Stepwise Changes to a Minibinder for a Bacterial Tyrosine Phosphatase

The target is a protein-tyrosine-phosphatase from Ferrithrix thermotolerans, an enzyme class that removes phosphate groups from tyrosine. The sequence shown may be only one domain of it.

Target sequence: MKKVADLKIAVVCAGNICRSPMAEAILKDEINKRGLTWEVASRGTGSWHQGDGADPRAIETLKRHRLDASYHRAQRFSDDDFSVFDWILVMDKENLEALRSRAKNPDMVSKIHLYLELAGSKGPLREVPDPYFGGTDNFEAVFQLLRRYTPDLIDRILAQE

The binder is a 63-residue minibinder.

Starting binder sequence: SAEEFIRAVEYIINNYKLTPEDFELLMKAASDQVTKYILQGDEENAAKHLRLYKKIKAKYKSQ

Co-folded model of the target and the binder:
């Protein structure tokens, strides 16, 4: 039987080079600070960046905040990933629809959550914007948004486990 | 003001035939506003501009 100490979490965006590698790094850091041993990976809804490293702007943004994603290699979310991960956290509603359309049963659907909504956002901002077409400030904004909500995200997962 | 920017962009996409370059410029402008408001901690205006971004993108896809 799996205990809350052994959770596996996927964070998912479209290409798995910008938002989800940053969310993975931020989530890993907070997990470590709390003394938790959860596993975190990230995935893309599409495969067009398969095998690529994280976007250099995402890596640079994380480095400014003393975090690392240089290990990252982009990987499409597979159908087997529904069985591997306990929690599947998506960045936006397009990601949500993409994974829900592939989920084969209610148990798989129940694992899929919008990152900001699970974290308890009750305001109007429920999605993490895609920084891909912007500049350095767009990546910093995504970082700050994710960092703001990640502690609450973990608290809410713990409360449900 | 945030409302003036949104109204101007909505007017443009609803009243003019735009090139792909025009749509990309408007999407970038809306995205930069989302970023500005996130960095200011103004989630209400960030969300309004994210909604604007999505409207521009949907209009672009329909043409």
């Amino acid at each position: 039987m799996k205990k809350v100490a052994d959770l596996k979490i996927a964070v998912v965006c479209a290409g798995n080079i910008c938002r989800s590698p940053m969310a993975e790094a931020i989530l890993k850091d907070e997990i470590n600070k709390r003394g938790l041993t959860w596993e975190v990976a990230s995935r893309g809804t599409g495969s067009w960046h398969q095998g690529d490293g994280a976007d250099p702007r995402a890596i640079e943004t994380l480095k400014r905040h003393r975090l690392d994603a240089s290990y990252h290699r982009a990987q499409r979310f597979s159908d087997d990933d529904f069985s591997v991960f306990d929690w599947i956290l998506v960045m936006d509603k397009e990601n949500l629809e993409a994974l829900r359309s592939r989920a084969k049963n209610p148990d798989m659907v129940s694992k899929i959550h919008l990152y900001l909504e699970l974290a308890g956002s009750k305001g109007p901002l429920r999605e993490v914007p895609d920084p891909y077409f912007g500049g350095t400030d767009n990546f910093e904004a995504v970082f700050q948004l994710l960092r703001r909500y990640t502690p609450d995200l973990i608290d809410r997962i713990l409360a449900q486990e | 003001s945030a409302e003036e920017f949104i109204r101007a962009v909505e007017y443009i996409i609803n009243n003019y035939k735009l090139t792909p370059e025009d749509f990309e410029l408007l999407m970038k402008a809306a995205s930069d506003q989302v970023t500005k408001y996130i960095l200011q901690g103004d989630e209400e205006n960030a969300a309004k501009h994210l909604r604007l971004y999505k409207k521009i993108k949907a209009k672009y896809k329909s043409q």

Everything here about structure and binding is computed, not measured in a laboratory.

The site combines a loop stretch of the target, from Pro124 to Gly134, with helix residues from Asp137 to Tyr149 and, further off, Lys93 and Glu94. Pro124, Leu125, Pro129, Phe133, Ala141 and Leu145 offer nonpolar surface. Glu94, Glu127, Asp130, Asp137 and Glu140 are acidic, while Arg148 is basic. The starting binder meets this site with its helices 2 and 3. On helix 2, Ser31 and Thr35 hydrogen-bond to the target's Asn138, and Val34, Ile38 and Leu39 supply nonpolar contacts. On helix 3, Glu43 pairs with Arg148 and hydrogen-bonds to Tyr149, while Lys54 and Lys57 form salt bridges with Glu127 and Glu94. Each step below modifies the current lead, the best-ranked design so far.

1. The first step makes one change on helix 2, p.Leu39Phe. It ranks better than the start and becomes the current lead. Leu39 rests against the target's Glu140 and Ala141; Phe39 keeps both and also reaches Asp137. The larger, aromatic side chain probably covers more of the target's helix. Elsewhere, the binder's Ser31 now hydrogen-bonds to Asn138 through its backbone.

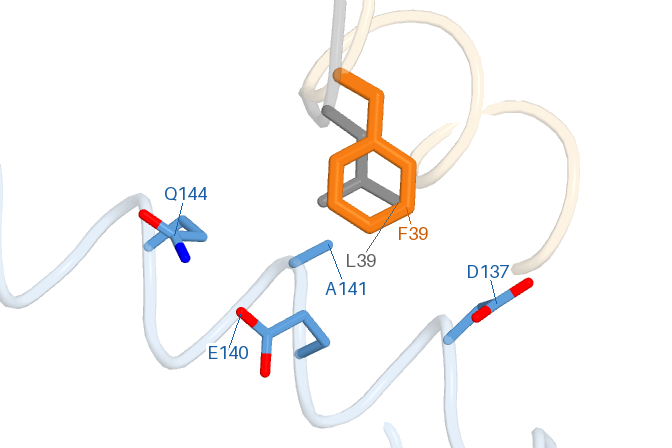
Close-up of p.Leu39Phe, with the old side chain in gray, the new one in orange and the target's Asp137, Glu140, Ala141 and Gln144 in blue. The close-ups each come from a single predicted structure, whose polar contacts are dashed; some don't hold up in repeat predictions, and the text doesn't count them.

2. Next come p.Asp32Val on helix 2 and p.Glu43Ala on helix 3. Together they bring a predicted loss, so neither is kept. Asp32 gives up its hydrogen bond to the target's Asn138. Ala43 still touches Pro124 but loses Leu125, the salt bridge with Arg148 and the hydrogen bond to Tyr149. Replacing two polar, acidic side chains with nonpolar ones likely costs those interactions, though the pair cannot be separated.

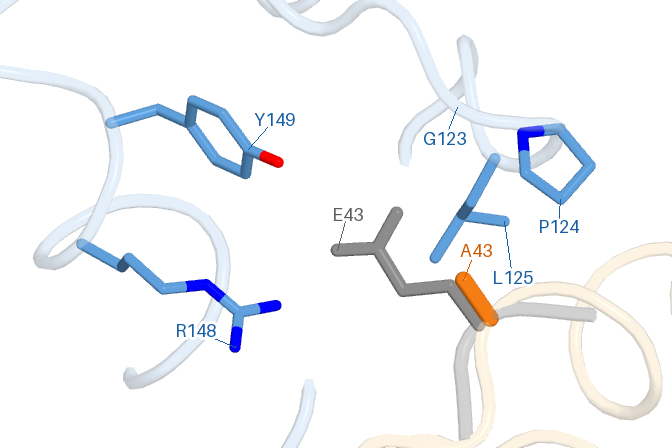
Close-up of p.Glu43Ala with the target's Gly123, Pro124, Leu125, Arg148 and Tyr149.

3. This step joins p.Lys28Glu on helix 2 to p.Leu50Met on helix 3. Predicted affinity is essentially unchanged, and the current lead stays. Residue 28 touches the target's Phe133 before and after, and residue 50 stays against Glu127 and Pro129. Leucine and methionine are both nonpolar and similar in size, which may be why the swap matters little. The binder's Tyr53 gains a hydrogen bond to Asp130, while Ile38 loses Leu125.

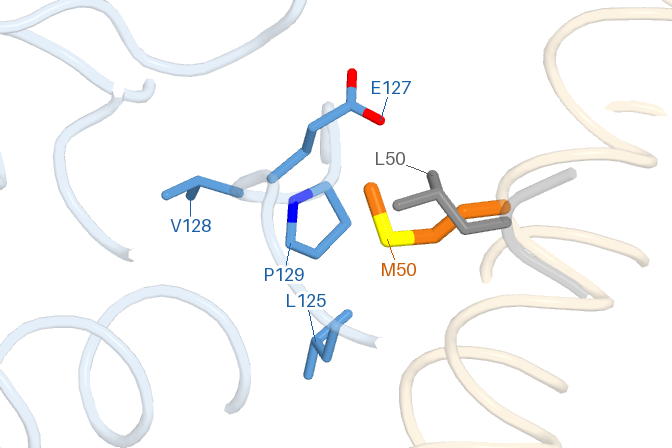
Close-up of p.Leu50Met with the target's Leu125, Glu127, Val128 and Pro129.

4. Here p.Ala30Thr on helix 2 is paired with p.Tyr60Met on helix 3. The design ranks level with the current lead, which is retained. Neither position has a lasting contact with the target in either version, so a small effect is unsurprising. The one recorded difference is that the binder's Ile38 no longer touches Leu125.

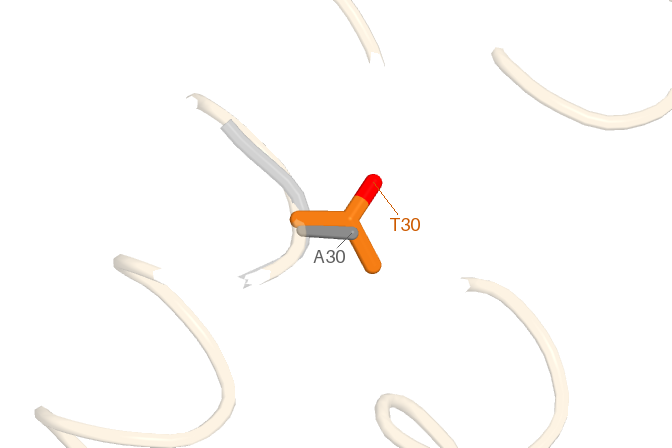
Close-up of p.Ala30Thr, where no target residue lies close enough to be drawn.

5. A single change on helix 3, p.Ala47Gly, is tested alone. No real predicted gain or loss follows, and Ala47 remains. Alanine sits against the target's Pro124 and Leu125; glycine, lacking a side chain, leaves only faint contact there. Glu43 picks up contact with Tyr149, while Glu24 and Lys28 lose Phe133 and Ile38 loses Leu125. Alanine's small side chain perhaps contributes too little for its removal to show.

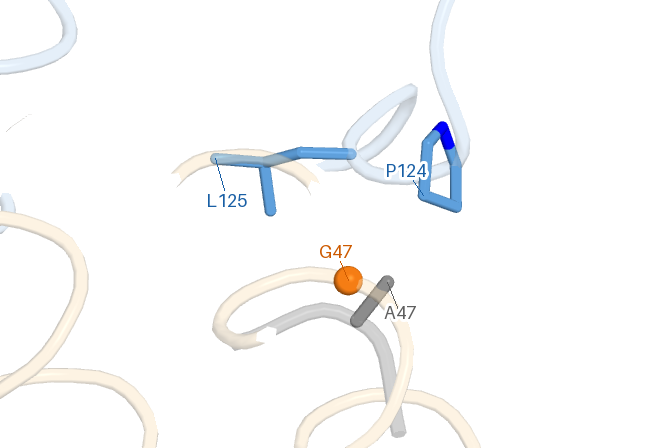
Close-up of p.Ala47Gly with the target's Pro124 and Leu125.

6. The changes are p.Phe39Met on helix 2 and p.Glu43Val on helix 3. The design ranks worse, and both are dropped. Met39 keeps the target's Ala141 and gains Gln144 but leaves Asp137 and Glu140. Val43 retains only Pro124, losing Leu125, the salt bridge with Arg148 and the hydrogen bond to Tyr149. An uncharged valine cannot pair with Arg148, a plausible part of the loss, but the two changes are not isolated.

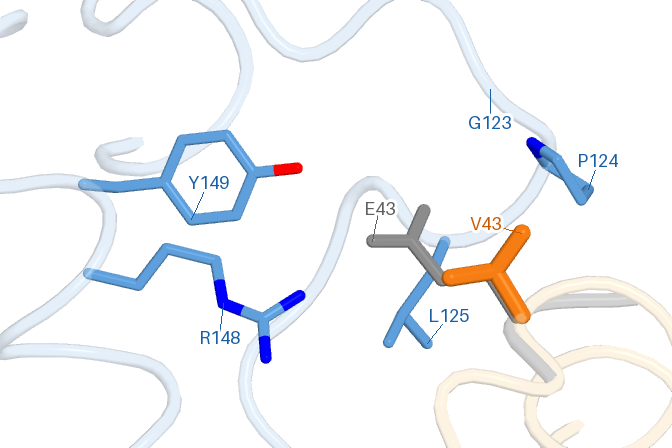
Close-up of p.Glu43Val with the target's Gly123, Pro124, Leu125, Arg148 and Tyr149.

7. Now p.Tyr11Asp on helix 1 accompanies p.Val34Ile on helix 2. Predicted affinity rises, and both changes are carried into a new current lead. Residue 11 has no lasting target contact in either form, and residue 34 touches Pro129 in both. Three other contacts actually disappear: Ser31 with Asn138, Ile38 with Leu125 and Phe39 with Asp137. The contacts therefore do not explain the gain, nor show which change provides it.

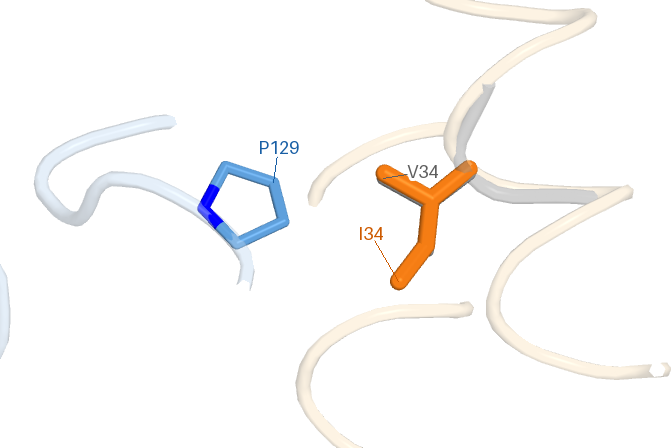
Close-up of p.Val34Ile with the target's Pro129.

8. This step combines p.Ile34Val on helix 2, restoring the earlier residue, with p.Glu43Arg on helix 3. It brings a predicted loss, and the current lead stands. Val34 still meets the target's Pro129, and Arg43 keeps Pro124, Leu125 and the hydrogen bond to Tyr149. Contacts from Ser31, Ile38 and Phe39 even return, while Ala47 loses Leu125 and Leu50 loses Glu127. One possible cost is putting a positive charge near the target's positive Arg148.

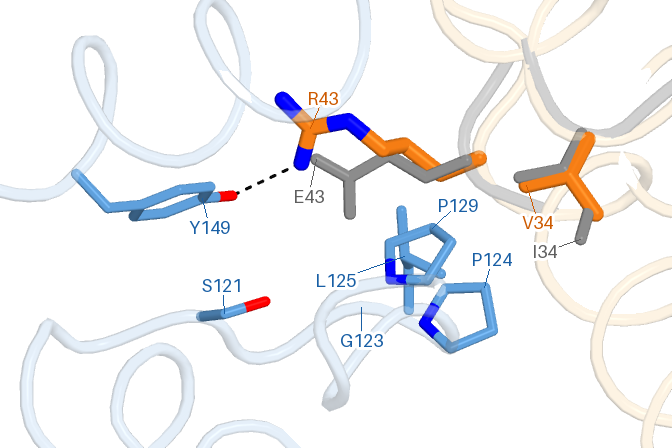
Close-up of p.Glu43Arg and p.Ile34Val with the target's Ser121, Gly123, Pro124, Leu125, Pro129 and Tyr149.

9. The pair is p.Ser31Gly on helix 2 and p.Leu50Arg on helix 3. It ranks far worse and is discarded. Before the change, Ser31 hydrogen-bonds to the target's Asn138 through its backbone, and Leu50 rests on Glu127 and Pro129. Afterwards the prediction settles on no reliable placement, so no new contacts can be read. A charged arginine may suit the nonpolar surface of Pro129 poorly, but the glycine could also be responsible.

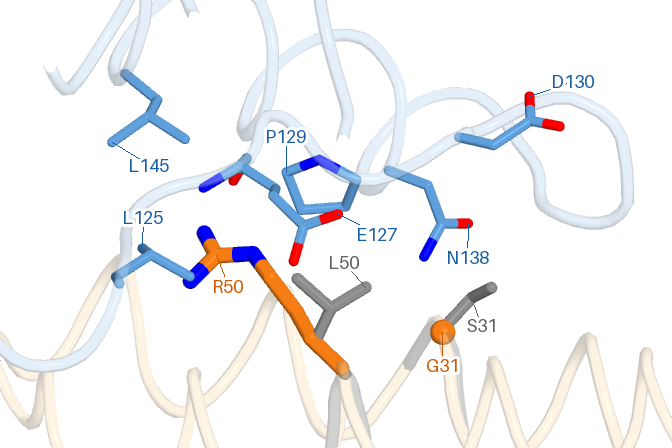
Close-up of p.Leu50Arg and p.Ser31Gly, laid onto the earlier design's pose, with the target's Leu125, Glu127, Pro129, Asp130, Asn138 and Leu145.

10. Two helix 2 changes come together, p.Glu24Met and p.Ile34Phe. Predicted affinity falls, and the current lead is unchanged. Met24 loses the target's Phe133, whereas Phe34 keeps Pro129 and adds Leu125. Phe39 and Glu43 gain contacts too, but Met27 leaves Phe133 and Lys61 loses its salt bridge with Glu94. Phenylalanine's bulk may disturb the surrounding fit, although Glu24Met is an equally open suspect.

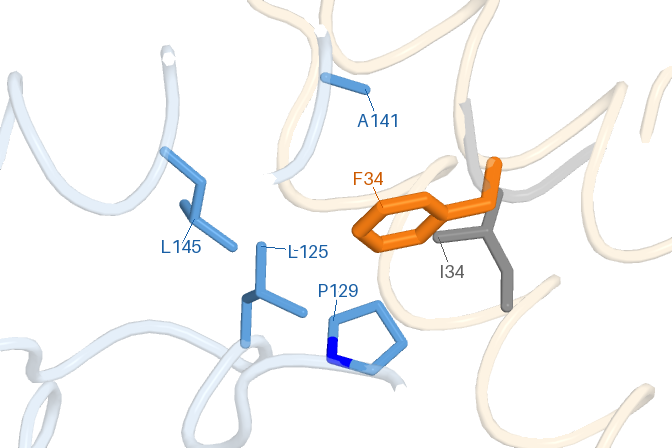
Close-up of p.Ile34Phe with the target's Leu125, Pro129, Ala141 and Leu145.

11. Helix 2 changes again, with p.Glu24Asp and p.Phe39Met. The result is about even with the current lead, which is kept. Asp24 has only marginal contact with the target's Phe133. Met39 holds Ala141 and trades Glu140 for Gln144. New contacts form nearby, with Phe23 and Tyr53 reaching Phe133 and Ile38 reaching Pro129; these may offset what is lost.

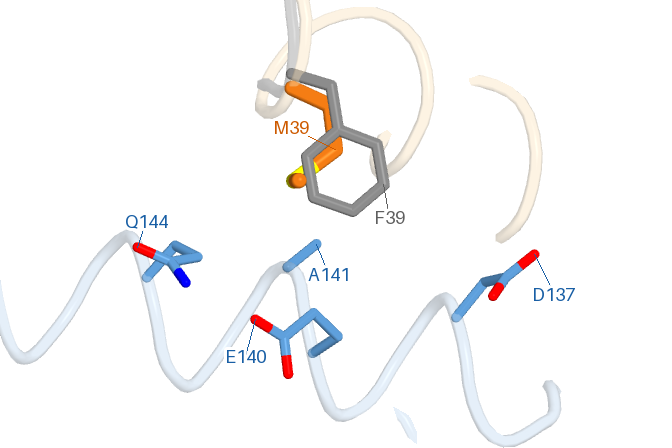
Close-up of p.Phe39Met with the target's Asp137, Glu140, Ala141 and Gln144.

12. On helix 3, p.Glu43Val and p.Ala47Gly are made together. The design ranks worse, and neither change is adopted. Val43 keeps the target's Leu125 but loses Pro124 and the hydrogen bond to Tyr149, while Gly47 has only slight contact with Pro124 and Leu125. Since Ala47Gly alone made little difference in an earlier lead, the loss of glutamate's polar, charged group is the likelier cause, though not a proven one.

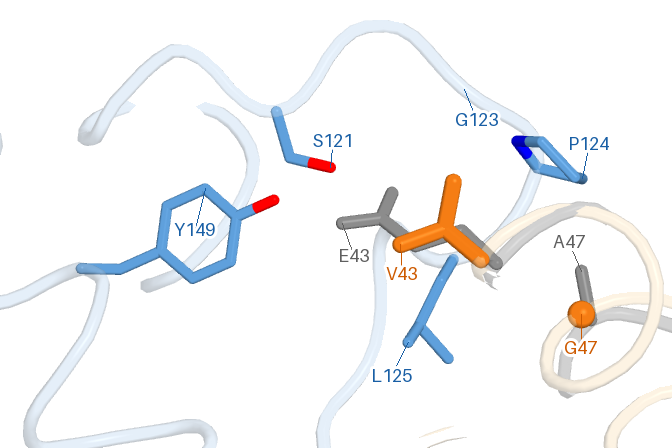
Close-up of p.Glu43Val and p.Ala47Gly with the target's Ser121, Gly123, Pro124, Leu125 and Tyr149.

13. The next pair is p.Met27Glu on helix 2 and p.Glu43Arg on helix 3. A large predicted loss follows, and the current lead remains. Glu27 still touches the target's Phe133. Arg43 keeps Pro124 and Leu125 but loses the hydrogen bond to Tyr149 and lies close to Arg148, where like charges should repel. Lys57 and Lys61 also lose their salt bridges with Glu94, though Lys54 gains one. The share due to each change is unknown.

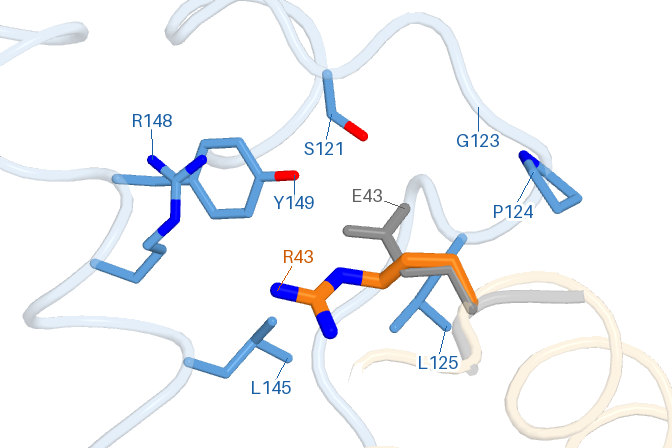
Close-up of p.Glu43Arg with the target's Ser121, Gly123, Pro124, Leu125, Leu145, Arg148 and Tyr149.

14. This step sets p.Asp22Thr on helix 2 beside p.Lys61Arg on helix 3. It ranks better, and both changes enter the new current lead. Residue 22 has no lasting target contact before or after, and residue 61 keeps its salt bridge with Glu94, as both lysine and arginine are positive. Phe23 gains contact with Phe133, while Leu50 loses Glu127. These modest shifts do not clearly account for the gain or assign it to either change.

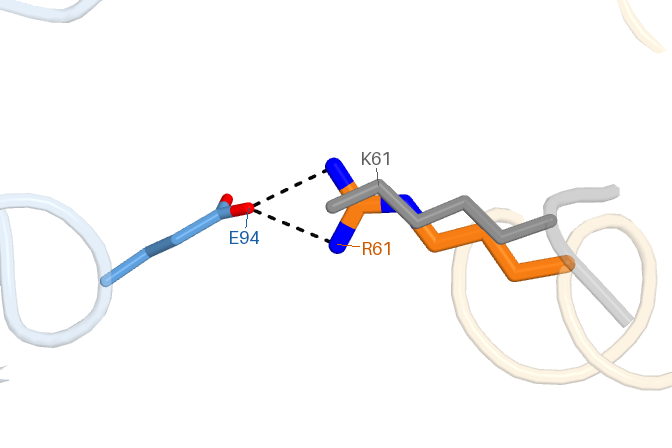
Close-up of p.Lys61Arg with the target's Glu94.

15. One change on helix 2, p.Ser31Arg, stands alone. It produces a predicted loss and is not kept. The backbone hydrogen bond from Ser31 to the target's Asn138 disappears. Arg31 instead uses its side chain to hydrogen-bond to the backbone of Phe133 and lies against Phe133 and Gly134. Meanwhile Phe23, Glu24 and Met27 all lose Phe133, perhaps because the much larger arginine takes up that space.

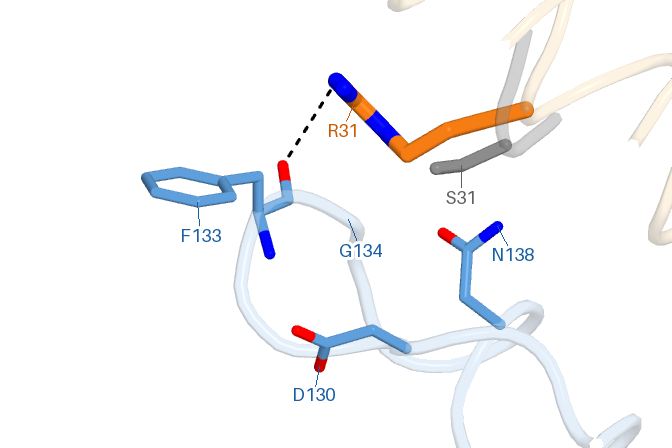
Close-up of p.Ser31Arg with the target's Asp130, Phe133, Gly134 and Asn138.

16. On helix 3, p.Tyr53Asp is tried by itself. Predicted affinity holds steady, and Tyr53 stays. The tyrosine only grazes the target's Asp130 and Phe133, and the aspartate has no lasting contact, so there is probably little to lose. Lys57 gives up its salt bridge with Glu94, while Ser31, Ala46 and Leu50 gain contacts with Asn138, Leu125 and Glu127.

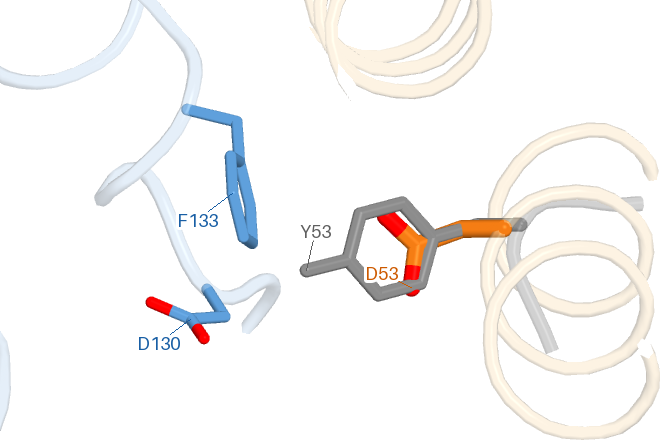
Close-up of p.Tyr53Asp with the target's Asp130 and Phe133.

17. Helix 3 receives p.Glu44Ser and p.Lys57Arg. The design ranks on a par with the current lead, so neither is carried forward. Ser44 has weaker contact with the target's Pro124 than Glu44 does. Arg57 preserves the salt bridge with Glu94, as expected when one positive side chain replaces another.

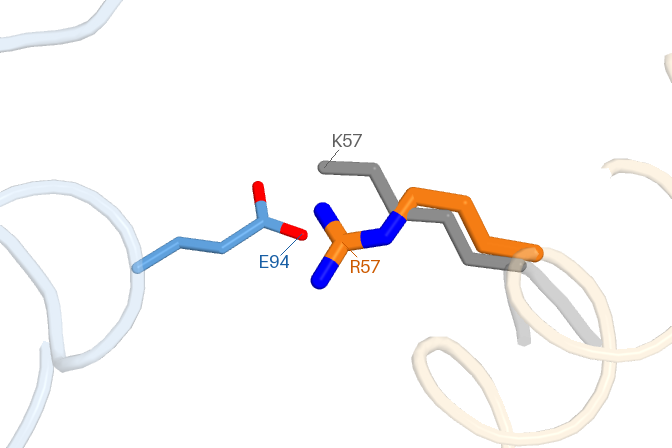
Close-up of p.Lys57Arg with the target's Glu94.

The overall best design is therefore the lead from step 14, carrying p.Leu39Phe, p.Tyr11Asp, p.Val34Ile, p.Asp22Thr and p.Lys61Arg. It ranks far better than the start, and its modelled interface is confident.

Final binder sequence: SAEEFIRAVEDIINNYKLTPETFELLMKAASDQITKYIFQGDEENAAKHLRLYKKIKAKYRSQ

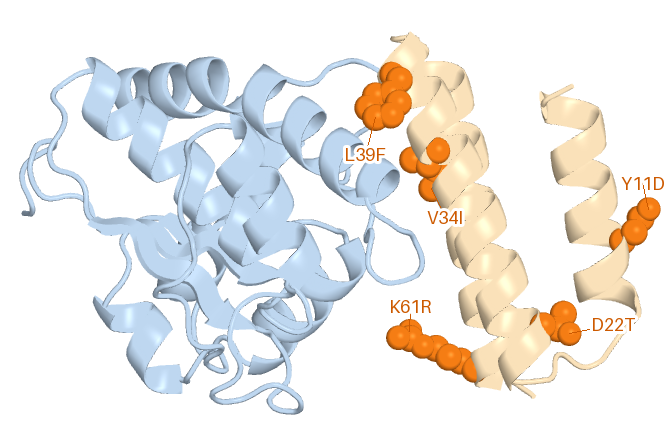
The whole final complex, with the target in pale blue, the binder in pale orange and the side chains that differ from the start as orange spheres.

What this target wants from a binder, as the predictions see it, is a nonpolar helix 2 face joined to a charged helix 3 edge. At position 39, they favor phenylalanine over leucine against Glu140 and Ala141; methionine's standing is less clear, since it was only tried alongside other changes. Position 34 calls for a nonpolar side chain facing Pro129. Isoleucine is in the best design, but valine and phenylalanine were never compared with it alone. Position 31 favors a small serine, whose backbone can reach Asn138; arginine there ranks worse on its own.

On helix 3, glutamate at position 43 is the most consistent preference. It can pair with Arg148 and hydrogen-bond to Tyr149, and every design replacing it with alanine, valine or arginine ranks worse, although always with a second change present. Positions 57 and 61 suit positive side chains facing Glu94, with lysine and arginine both workable. Position 50 accepts leucine or methionine near Pro129, whereas arginine appears only in a pair that ranks far worse. Positions 47 and 53 look tolerant, since single changes there barely alter the ranking.

The predictions advise against removing the negative charge at 43, especially by adding a positive one near Arg148, and against bulk at 31. They also show that counting contacts is not enough: two of the gains came without a clear explanation at the interface.